# Fitting a minibinder to a nucleoside phosphorylase domain

The target is a nucleoside phosphorylase domain-containing protein from Actinomycetota. Its binding site combines helices, loops and a little strand, with hydrophobic side chains lying among charged ones. All structures and binding effects described here come from computation, and none has been measured.

Target sequence: MKRIAVVMAMSAEASPVLTALSAEAATGVAPLVVRWFTSTRHRSEILIALNGRDRRFGVDSIGTEPAALNTYVAIDRFRPDVVISAGTAGGWERAGGAIGDVYVSDGCVVHHDRRIALEGFREYGIGAYPVLPARQMAATLGLRTGIVTTSNSLDENDDDRLLISASGAAVKDMEAAAVAYVCEQLSVPFLALKAITDLVDHPTATADQFNANLSMASKRLSEKLLEVLDWLIPRERGDMS

Starting binder: MLTKEQKEKIRELFKKYIKESKSAFEAHKAVLEETADFASFAEVSAVVLSSILQDHAKKNGKKYYN

Backbone model:
């Protein structure tokens, strides 16, 4: 793969990756707040595309809307061979997850909080977006595999829990389904790579786990992302299994 | 793209396996295995998960609809 784009939401998640790649700031994409960085690795071009900081609220732009915008312009301008949604996420002890584990997407990506009770729209809401096969890569690099599910809320209701349970999702994030949606629309291969900061089914509050583990999980994410990049660079999508 | 007939086949298999399975996830996996020759994981999952939501809403009425 000659061009690889990595879409990330938070500066704290991206900082170890940017350092490890010696990535340099790229020209902005006005009027968007996205923050882009580039690096050359083994004759391949790497884009690290941050969603940027929200102008109104002064926080990192998490969630599906900023991820979709960033992904679209990344594909349009950078023309990647593959897009990676990378970041931190929640996991479940019942799915065998542990804090600090790094998962690659398997099967599909679900958008569990997009429930549209209209004929035909229920499937559209859920999405179940395709992912690049990554089981061989995961076995080689010591990555966990699982279904990633996306919500725009940290909290979950009974309908969310029903879908999460029925899908067997192992990873809960806030961006992957949006990135996957844009990739499907534009026919670009997609995978998600997520490091676990919190266990959703653990009695400790999600925010407390996230705050305690963000730095360590982001460091592990960076290490595995570099291994993933080095694994993908000499390969094409037809080599994935 | 799945045909209308292929989607209906997936729904029929799900109805069969949900009666036999310990959980919706086991039924989902069984449908995935049986339909692998004509449908992708993502395609099957969209149909199965939507069916689960629809059945849950009907069974519990609007009380648990959200």
């Amino acid at each position: 793969m000659k061009r690889i784009a990595v879409v990330m939401a938070m500066s704290a998640e991206a900082s170890p990756v940017l350092t490890a790649l010696s990535a340099e700031a790229a020209t902005g994409v006005a009027p968007l707040v996205v923050r882009w960085f580039t690096s050359t690795r083994h004759r391949s071009e790497i884009l690290i595309a941050l969603n940027g900081r929200d102008r109104r609220f002064g926080v990192d732009s998490i969630g599906t809307e900023p991820a979709a915008l960033n992904t679209y312009v990344a594909i349009d301008r950078f023309r990647p061979d593959v897009v990676i949604s990378a970041g931190t996420a929640g996991g479940w002890e019942r799915a065998g997850g542990a804090i600090g584990d790094v998962y690659v997407s398997d099967g599909c990506v679900v958008h569990h909080d997009r429930r549209i009770a209209l004929e035909g729209f229920r499937e559209y809401g859920i999405g179940a977006y395709p992912v690049l096969p990554a089981r061989q890569m995961a076995a080689t690099l010591g990555l966990r595999t699982g279904i990633v599910t996306t919500s725009n809320s940290l909290d979950e209701n009974d309908d969310d829990r029903l879908l999460i349970s029925a899908s067997g999702a192992a990873v809960k994030d806030m961006e992957a389904a949006a990135v996957a949606y844009v990739c499907e629309q534009l026919s670009v291969p997609f995978l998600a790579l997520k490091a676990i900061t919190d266990l959703v089914d653990h009695p400790t509050a999600t925010a407390d786990q996230f705050n305690a583990n963000l730095s360590m999980a982001s460091k592990r994410l960076s290490e595995k992302l570099l291994e993933v990049l080095d694994w993908l660079i000499p390969r094409e999508r037809g080599d994935m299994s | 793209m799945l045909t209308k007939e292929q989607k209906e086949k997936i729904r029929e298999l799900f109805k069969k396996y949900i009666k036999e399975s310990k959980s919706a996830f086991e039924a989902h996996k069984a449908v995935l295995e049986e339909t692998a020759d004509f449908a992708s994981f993502a395609e099957v999952s969209a149909v199965v998960l939507s069916s689960i939501l629809q059945d849950h809403a009907k069974k519990n009425g609007k009380k648990y609809y959200n």

Residues numbered up to 66 belong to the binder, and those above 100 to the target. The binder's first helix offers Lys7 and Arg11 to Glu123, its second lies against Ala166 to Gly168, and its third runs across the site. Each design is compared with the template, the best design so far.

## Tyr25, Lys46 and Glu49

Changing phenylalanine 25 to tyrosine, alanine 46 to lysine and leucine 49 to glutamate is predicted to weaken binding greatly. No reliable docking emerges. Leu49 normally rests among Val110, Ile126, Leu163, Ala166 and Ser167, where burying a charge is probably costly, although the substitutions cannot be separated.

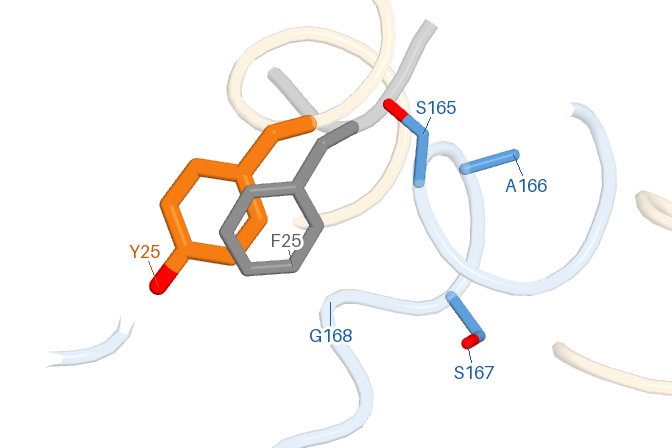
Phenylalanine 25 to tyrosine, overlaid on the template's pose near Ser165 to Gly168, with the old side chain gray, the new orange and target residues blue. Each close-up shows one of several predicted models, with close polar atoms joined by dashes; the text follows the consensus of the predictions, so the two can differ.

## Met7, Met42 and Thr50

Together, lysine 7 to methionine, alanine 42 to methionine and serine 50 to threonine are expected to hurt. The binder's placement becomes uncertain. Methionine cannot reproduce Lys7's salt bridge to Glu123, and it may crowd Pro130, which Ala42 touches.

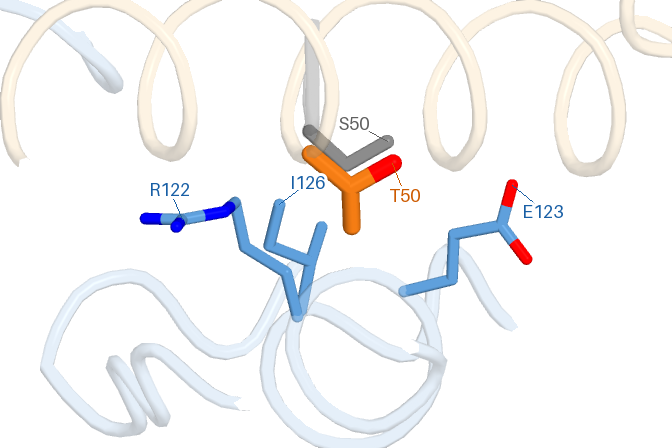
Serine 50 to threonine, overlaid on the template's pose near Arg122, Glu123 and Ile126.

## Leu24, Lys56 and Asp66

With alanine 24 to leucine, histidine 56 to lysine and asparagine 66 to aspartate, the design is predicted to bind more tightly. His56 leans on Leu162, whereas Lys56 forms a salt bridge with Asp159, a plausible source of the gain. Leu24 keeps alanine's contact with Ala166, Phe25 loses its own, and residue 66 remains unengaged. This becomes the template.

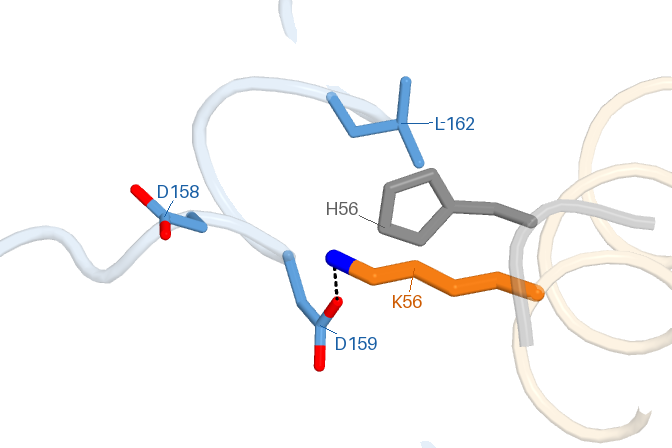
Histidine 56 to lysine, with Asp158, Asp159 and Leu162.

## Asn50

Serine 50 to asparagine comes out far behind in the prediction. Serine sits against Arg122 and Glu123, and the longer amide may not fit there; the model finds no dependable binding arrangement.

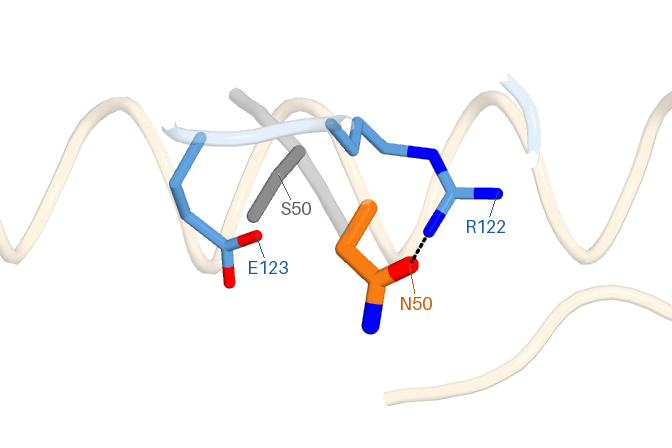
Serine 50 to asparagine, with Arg122 and Glu123.

## Tyr49

Leucine 49 to tyrosine is predicted to diminish binding sharply. The ring keeps most of leucine's partners, trading Ala166 for Ala128, but His28 loses its hydrogen bond to the Ala166 backbone. Despite added contacts from Ile52, Leu53 and Lys56, the bulkier, more polar side chain seems to unsettle the fit.

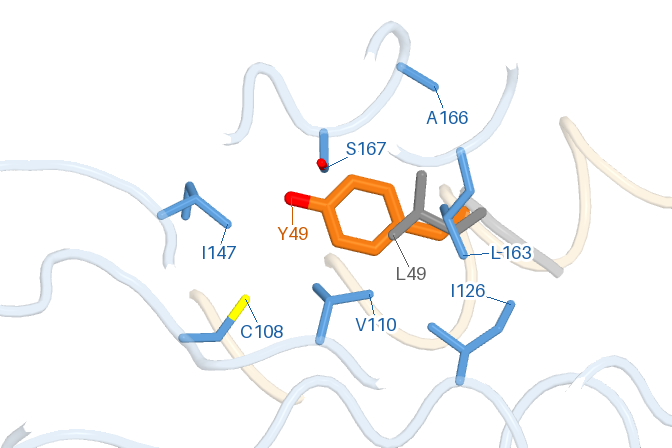
Leucine 49 to tyrosine, among Val110, Ile126, Leu163 and Ser167.

## Arg7, Phe50 and Trp54

Combining lysine 7 to arginine, serine 50 to phenylalanine and glutamine 54 to tryptophan is expected to hurt badly. The complex cannot be modelled with confidence. Arginine preserves the charge facing Glu123, so suspicion falls on the large rings replacing Ser50 and Gln54 beside Arg122.

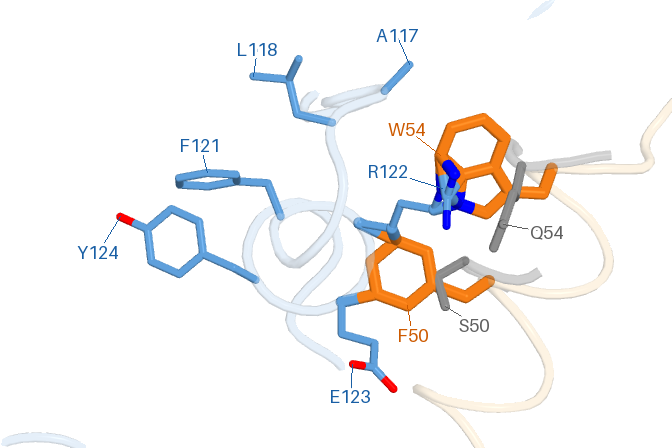
Serine 50 to phenylalanine and glutamine 54 to tryptophan, near Phe121, Arg122 and Glu123.

## Ser25, Tyr46 and Leu52

A design carrying phenylalanine 25 to serine, alanine 46 to tyrosine and isoleucine 52 to leucine is predicted to bind far more weakly. Its position on the target is unresolved. In the template, Phe25 meets Ser167 and Gly168, Ile52 meets Leu162, and Ala46 skims Glu123, Gly127 and Ala128, where tyrosine may lack room.

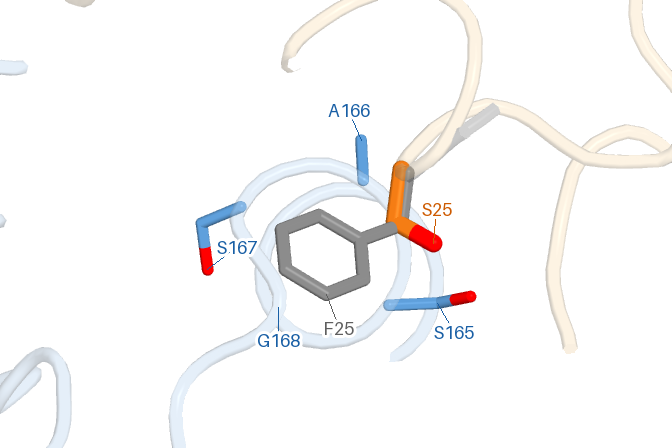
Phenylalanine 25 to serine, with Ser165 to Gly168.

## Tyr25

Alone, phenylalanine 25 to tyrosine leaves predicted binding essentially unchanged. The ring still covers Ser167 and Gly168 and also reaches Ala166. The template stays, and the first design's loss now points toward Lys46 or Glu49.

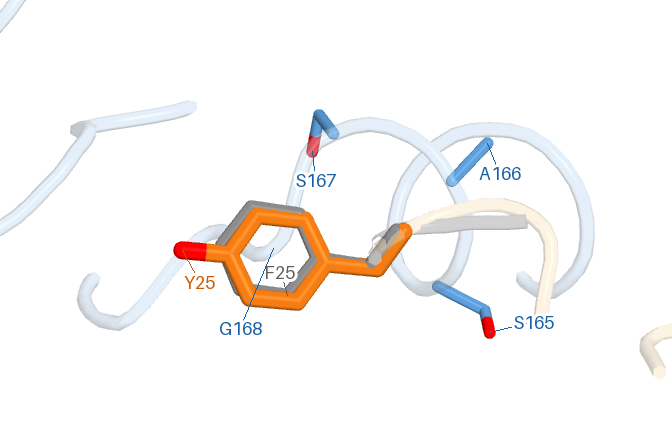
Phenylalanine 25 to tyrosine, with Ser165 to Gly168.

## Arg49, Val52 and Phe57

Leucine 49 to arginine, isoleucine 52 to valine and alanine 57 to phenylalanine together are predicted to weaken binding severely. No convincing complex forms. A charge again replaces leucine in hydrophobic surroundings, though shortening Ile52 by Leu162 or enlarging Ala57 near Arg122 could contribute.

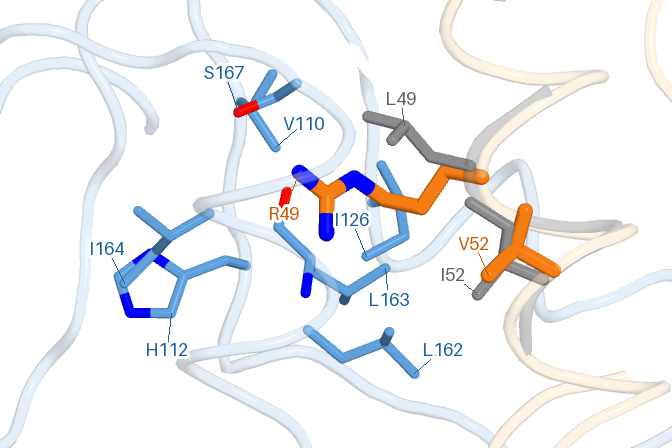
Leucine 49 to arginine and isoleucine 52 to valine, overlaid on the template's pose near Val110, Ile126, Leu162 and Leu163.

## Lys11

Arginine 11 to lysine comes out about level in the prediction. The salt bridge to Glu123 disappears and lysine finds no lasting partner, suggesting that this exposed pairing adds little while Lys7 remains. The template keeps arginine.

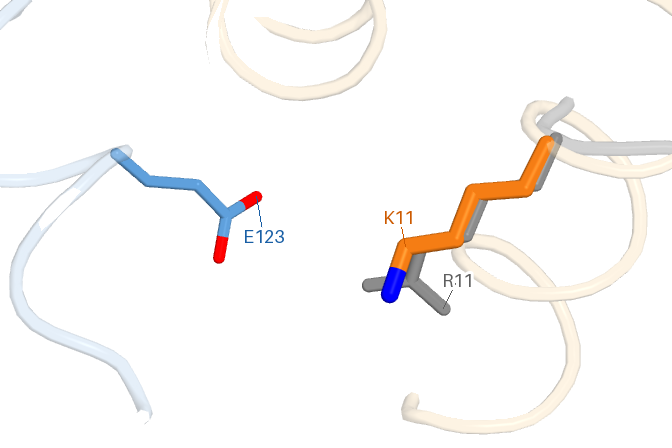
Arginine 11 to lysine, with Glu123.

## Phe50

Serine 50 to phenylalanine by itself is expected to hurt greatly. As with asparagine, the docking is unreliable, consistent with limited space against Arg122 and Glu123. This substitution could alone account for the loss seen alongside Arg7 and Trp54.

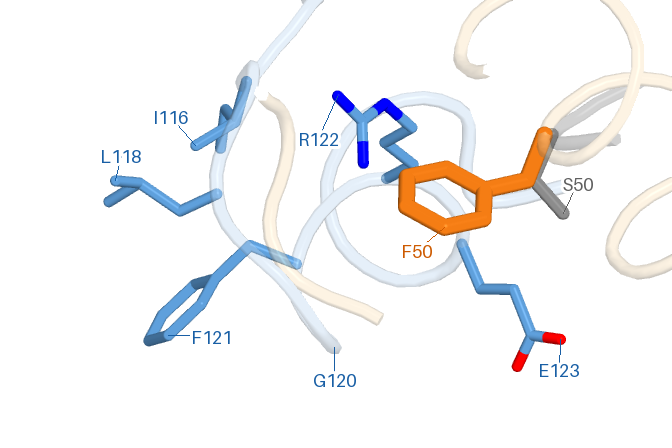
Serine 50 to phenylalanine, overlaid on the template's pose near Phe121, Arg122 and Glu123.

## Phe28

Histidine 28 to phenylalanine is predicted to diminish binding. The new ring touches Ser167 but cannot hydrogen-bond to the Ala166 backbone, which probably explains the cost. Phe25 regains Ala166, while Ala42 leaves Pro130.

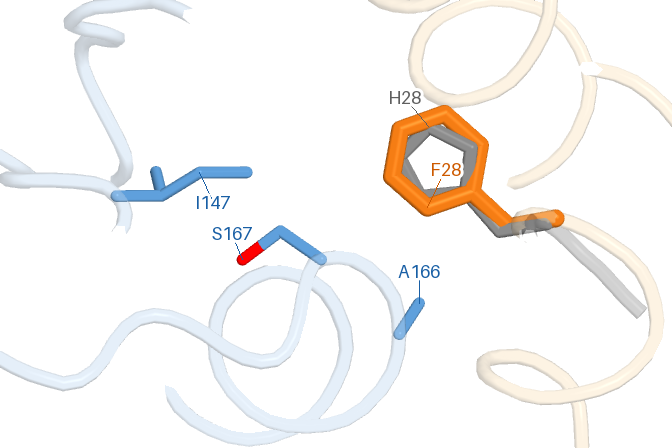
Histidine 28 to phenylalanine, with Ile147, Ala166 and Ser167.

## Ala52

Isoleucine 52 to alanine is predicted to strengthen binding. Isoleucine presses against Leu162, whereas alanine only grazes it and Ala166. Meanwhile Leu53 reaches Asp159 and Lys56 reaches Leu162, so removing bulk may let the helix settle closer. Ala52 joins the template.

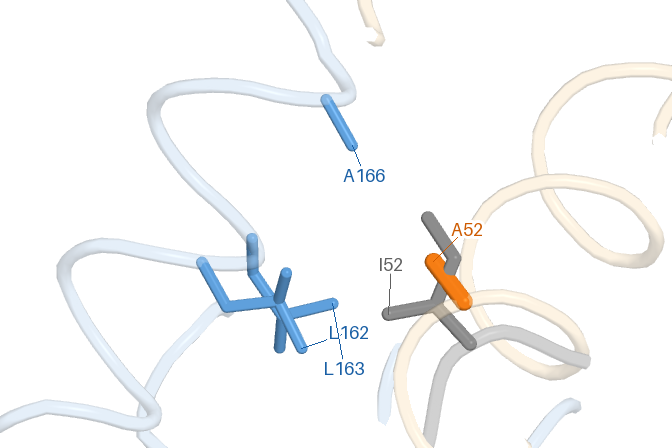
Isoleucine 52 to alanine, with Leu162, Leu163 and Ala166.

## Phe52, Arg65 and Glu66

Substituting alanine 52 to phenylalanine, tyrosine 65 to arginine and aspartate 66 to glutamate puts the design far behind in the prediction. Phe52 contacts Leu163 and Ala166, but the newly gained contacts of Leu53 and Lys56 vanish, as though the ring props the helix away. Leu53 now touches Ala117 and Glu66 touches Ser165; residue 65 stays free.

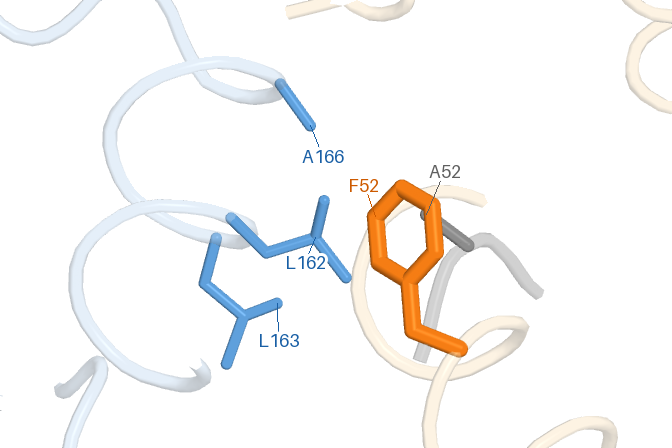
Alanine 52 to phenylalanine, with Leu162, Leu163 and Ala166.

## Ala25, Pro41 and Thr45

Phenylalanine 25 to alanine, phenylalanine 41 to proline and serine 45 to threonine are jointly predicted to boost binding. Residue 25 trades ring contacts for a backbone-to-backbone hydrogen bond with Ser165, and His28 adds one to the Ser167 backbone. Pro41 keeps Gly107 but releases Cys108 and Ile147, while Thr45 rests on Cys108 and Ala128, which serine only brushes.

Ala46 also settles against Glu123 as Ser50 eases off it, and Ala42 leaves Pro130. Shedding the rings may allow a closer approach, though no substitution can be credited alone. All three enter the template.

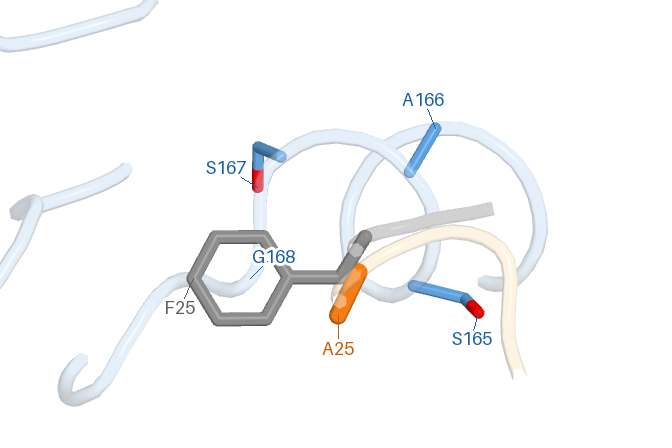
Phenylalanine 25 to alanine, with Ser165 to Gly168.

## Tyr32, Thr50 and Gly65

Leucine 32 to tyrosine, serine 50 to threonine and tyrosine 65 to glycine make no appreciable predicted difference. Positions 32 and 65 stay clear of the target, while threonine meets Arg122 and Glu123 more fully than serine. The template is retained.

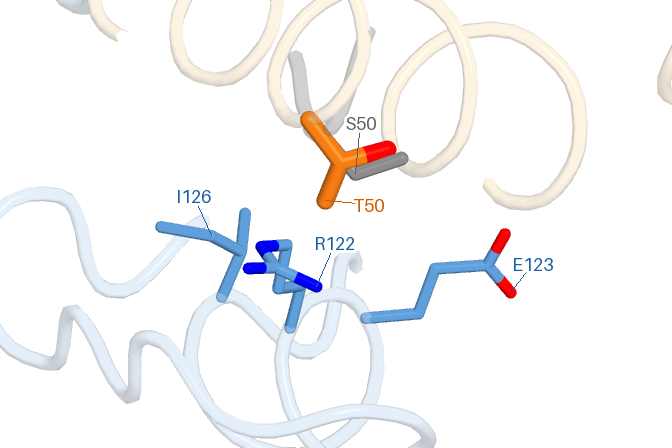
Serine 50 to threonine, with Arg122, Glu123 and Ile126.

## Thr50

On its own, serine 50 to threonine is also expected to be neutral. Its extra methyl group fits against Arg122 and Glu123 without evident benefit, so serine stays. This hints that the methionines caused the second design's loss, although that template differs.

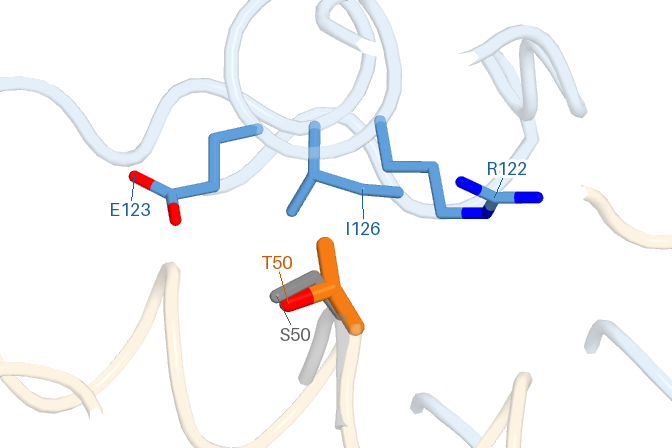
Serine 50 to threonine as a single substitution, with Arg122, Glu123 and Ile126.

## What the target asks of a binder

The best design carries Leu24, Ala25, Pro41, Thr45, Ala52, Lys56 and Asp66. It is predicted to bind much more tightly than the starting binder, through a confidently modelled interface.

Final sequence: MLTKEQKEKIRELFKKYIKESKSLAEAHKAVLEETADFASPAEVTAVVLSSALQDKAKKNGKKYYD

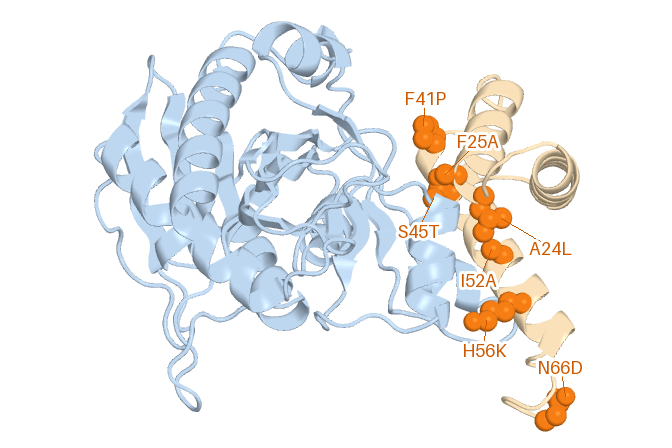
The final complex, with the target pale blue, the binder pale orange and side chains that differ from the start as orange spheres.

The predictions favor leucine at position 49, in the hydrophobic patch of Val110, Ile126 and Leu163, with Leu53 alongside. They favor histidine at 28 for hydrogen bonding to the target's backbone, alanine at 52, and serine or threonine at 50. Lys7 and Lys56 supply positive charges for Glu123 and Asp159, and compact Ala25, Pro41 and Thr45 suit the site as a group, though none of these is tested singly.

The predictions discourage tyrosine at 49, asparagine or phenylalanine at 50, and phenylalanine at 28. Less certainly, they also discourage charge at 49 and bulk at 46 or 52. This surface appears to reward a close approach more than larger side chains.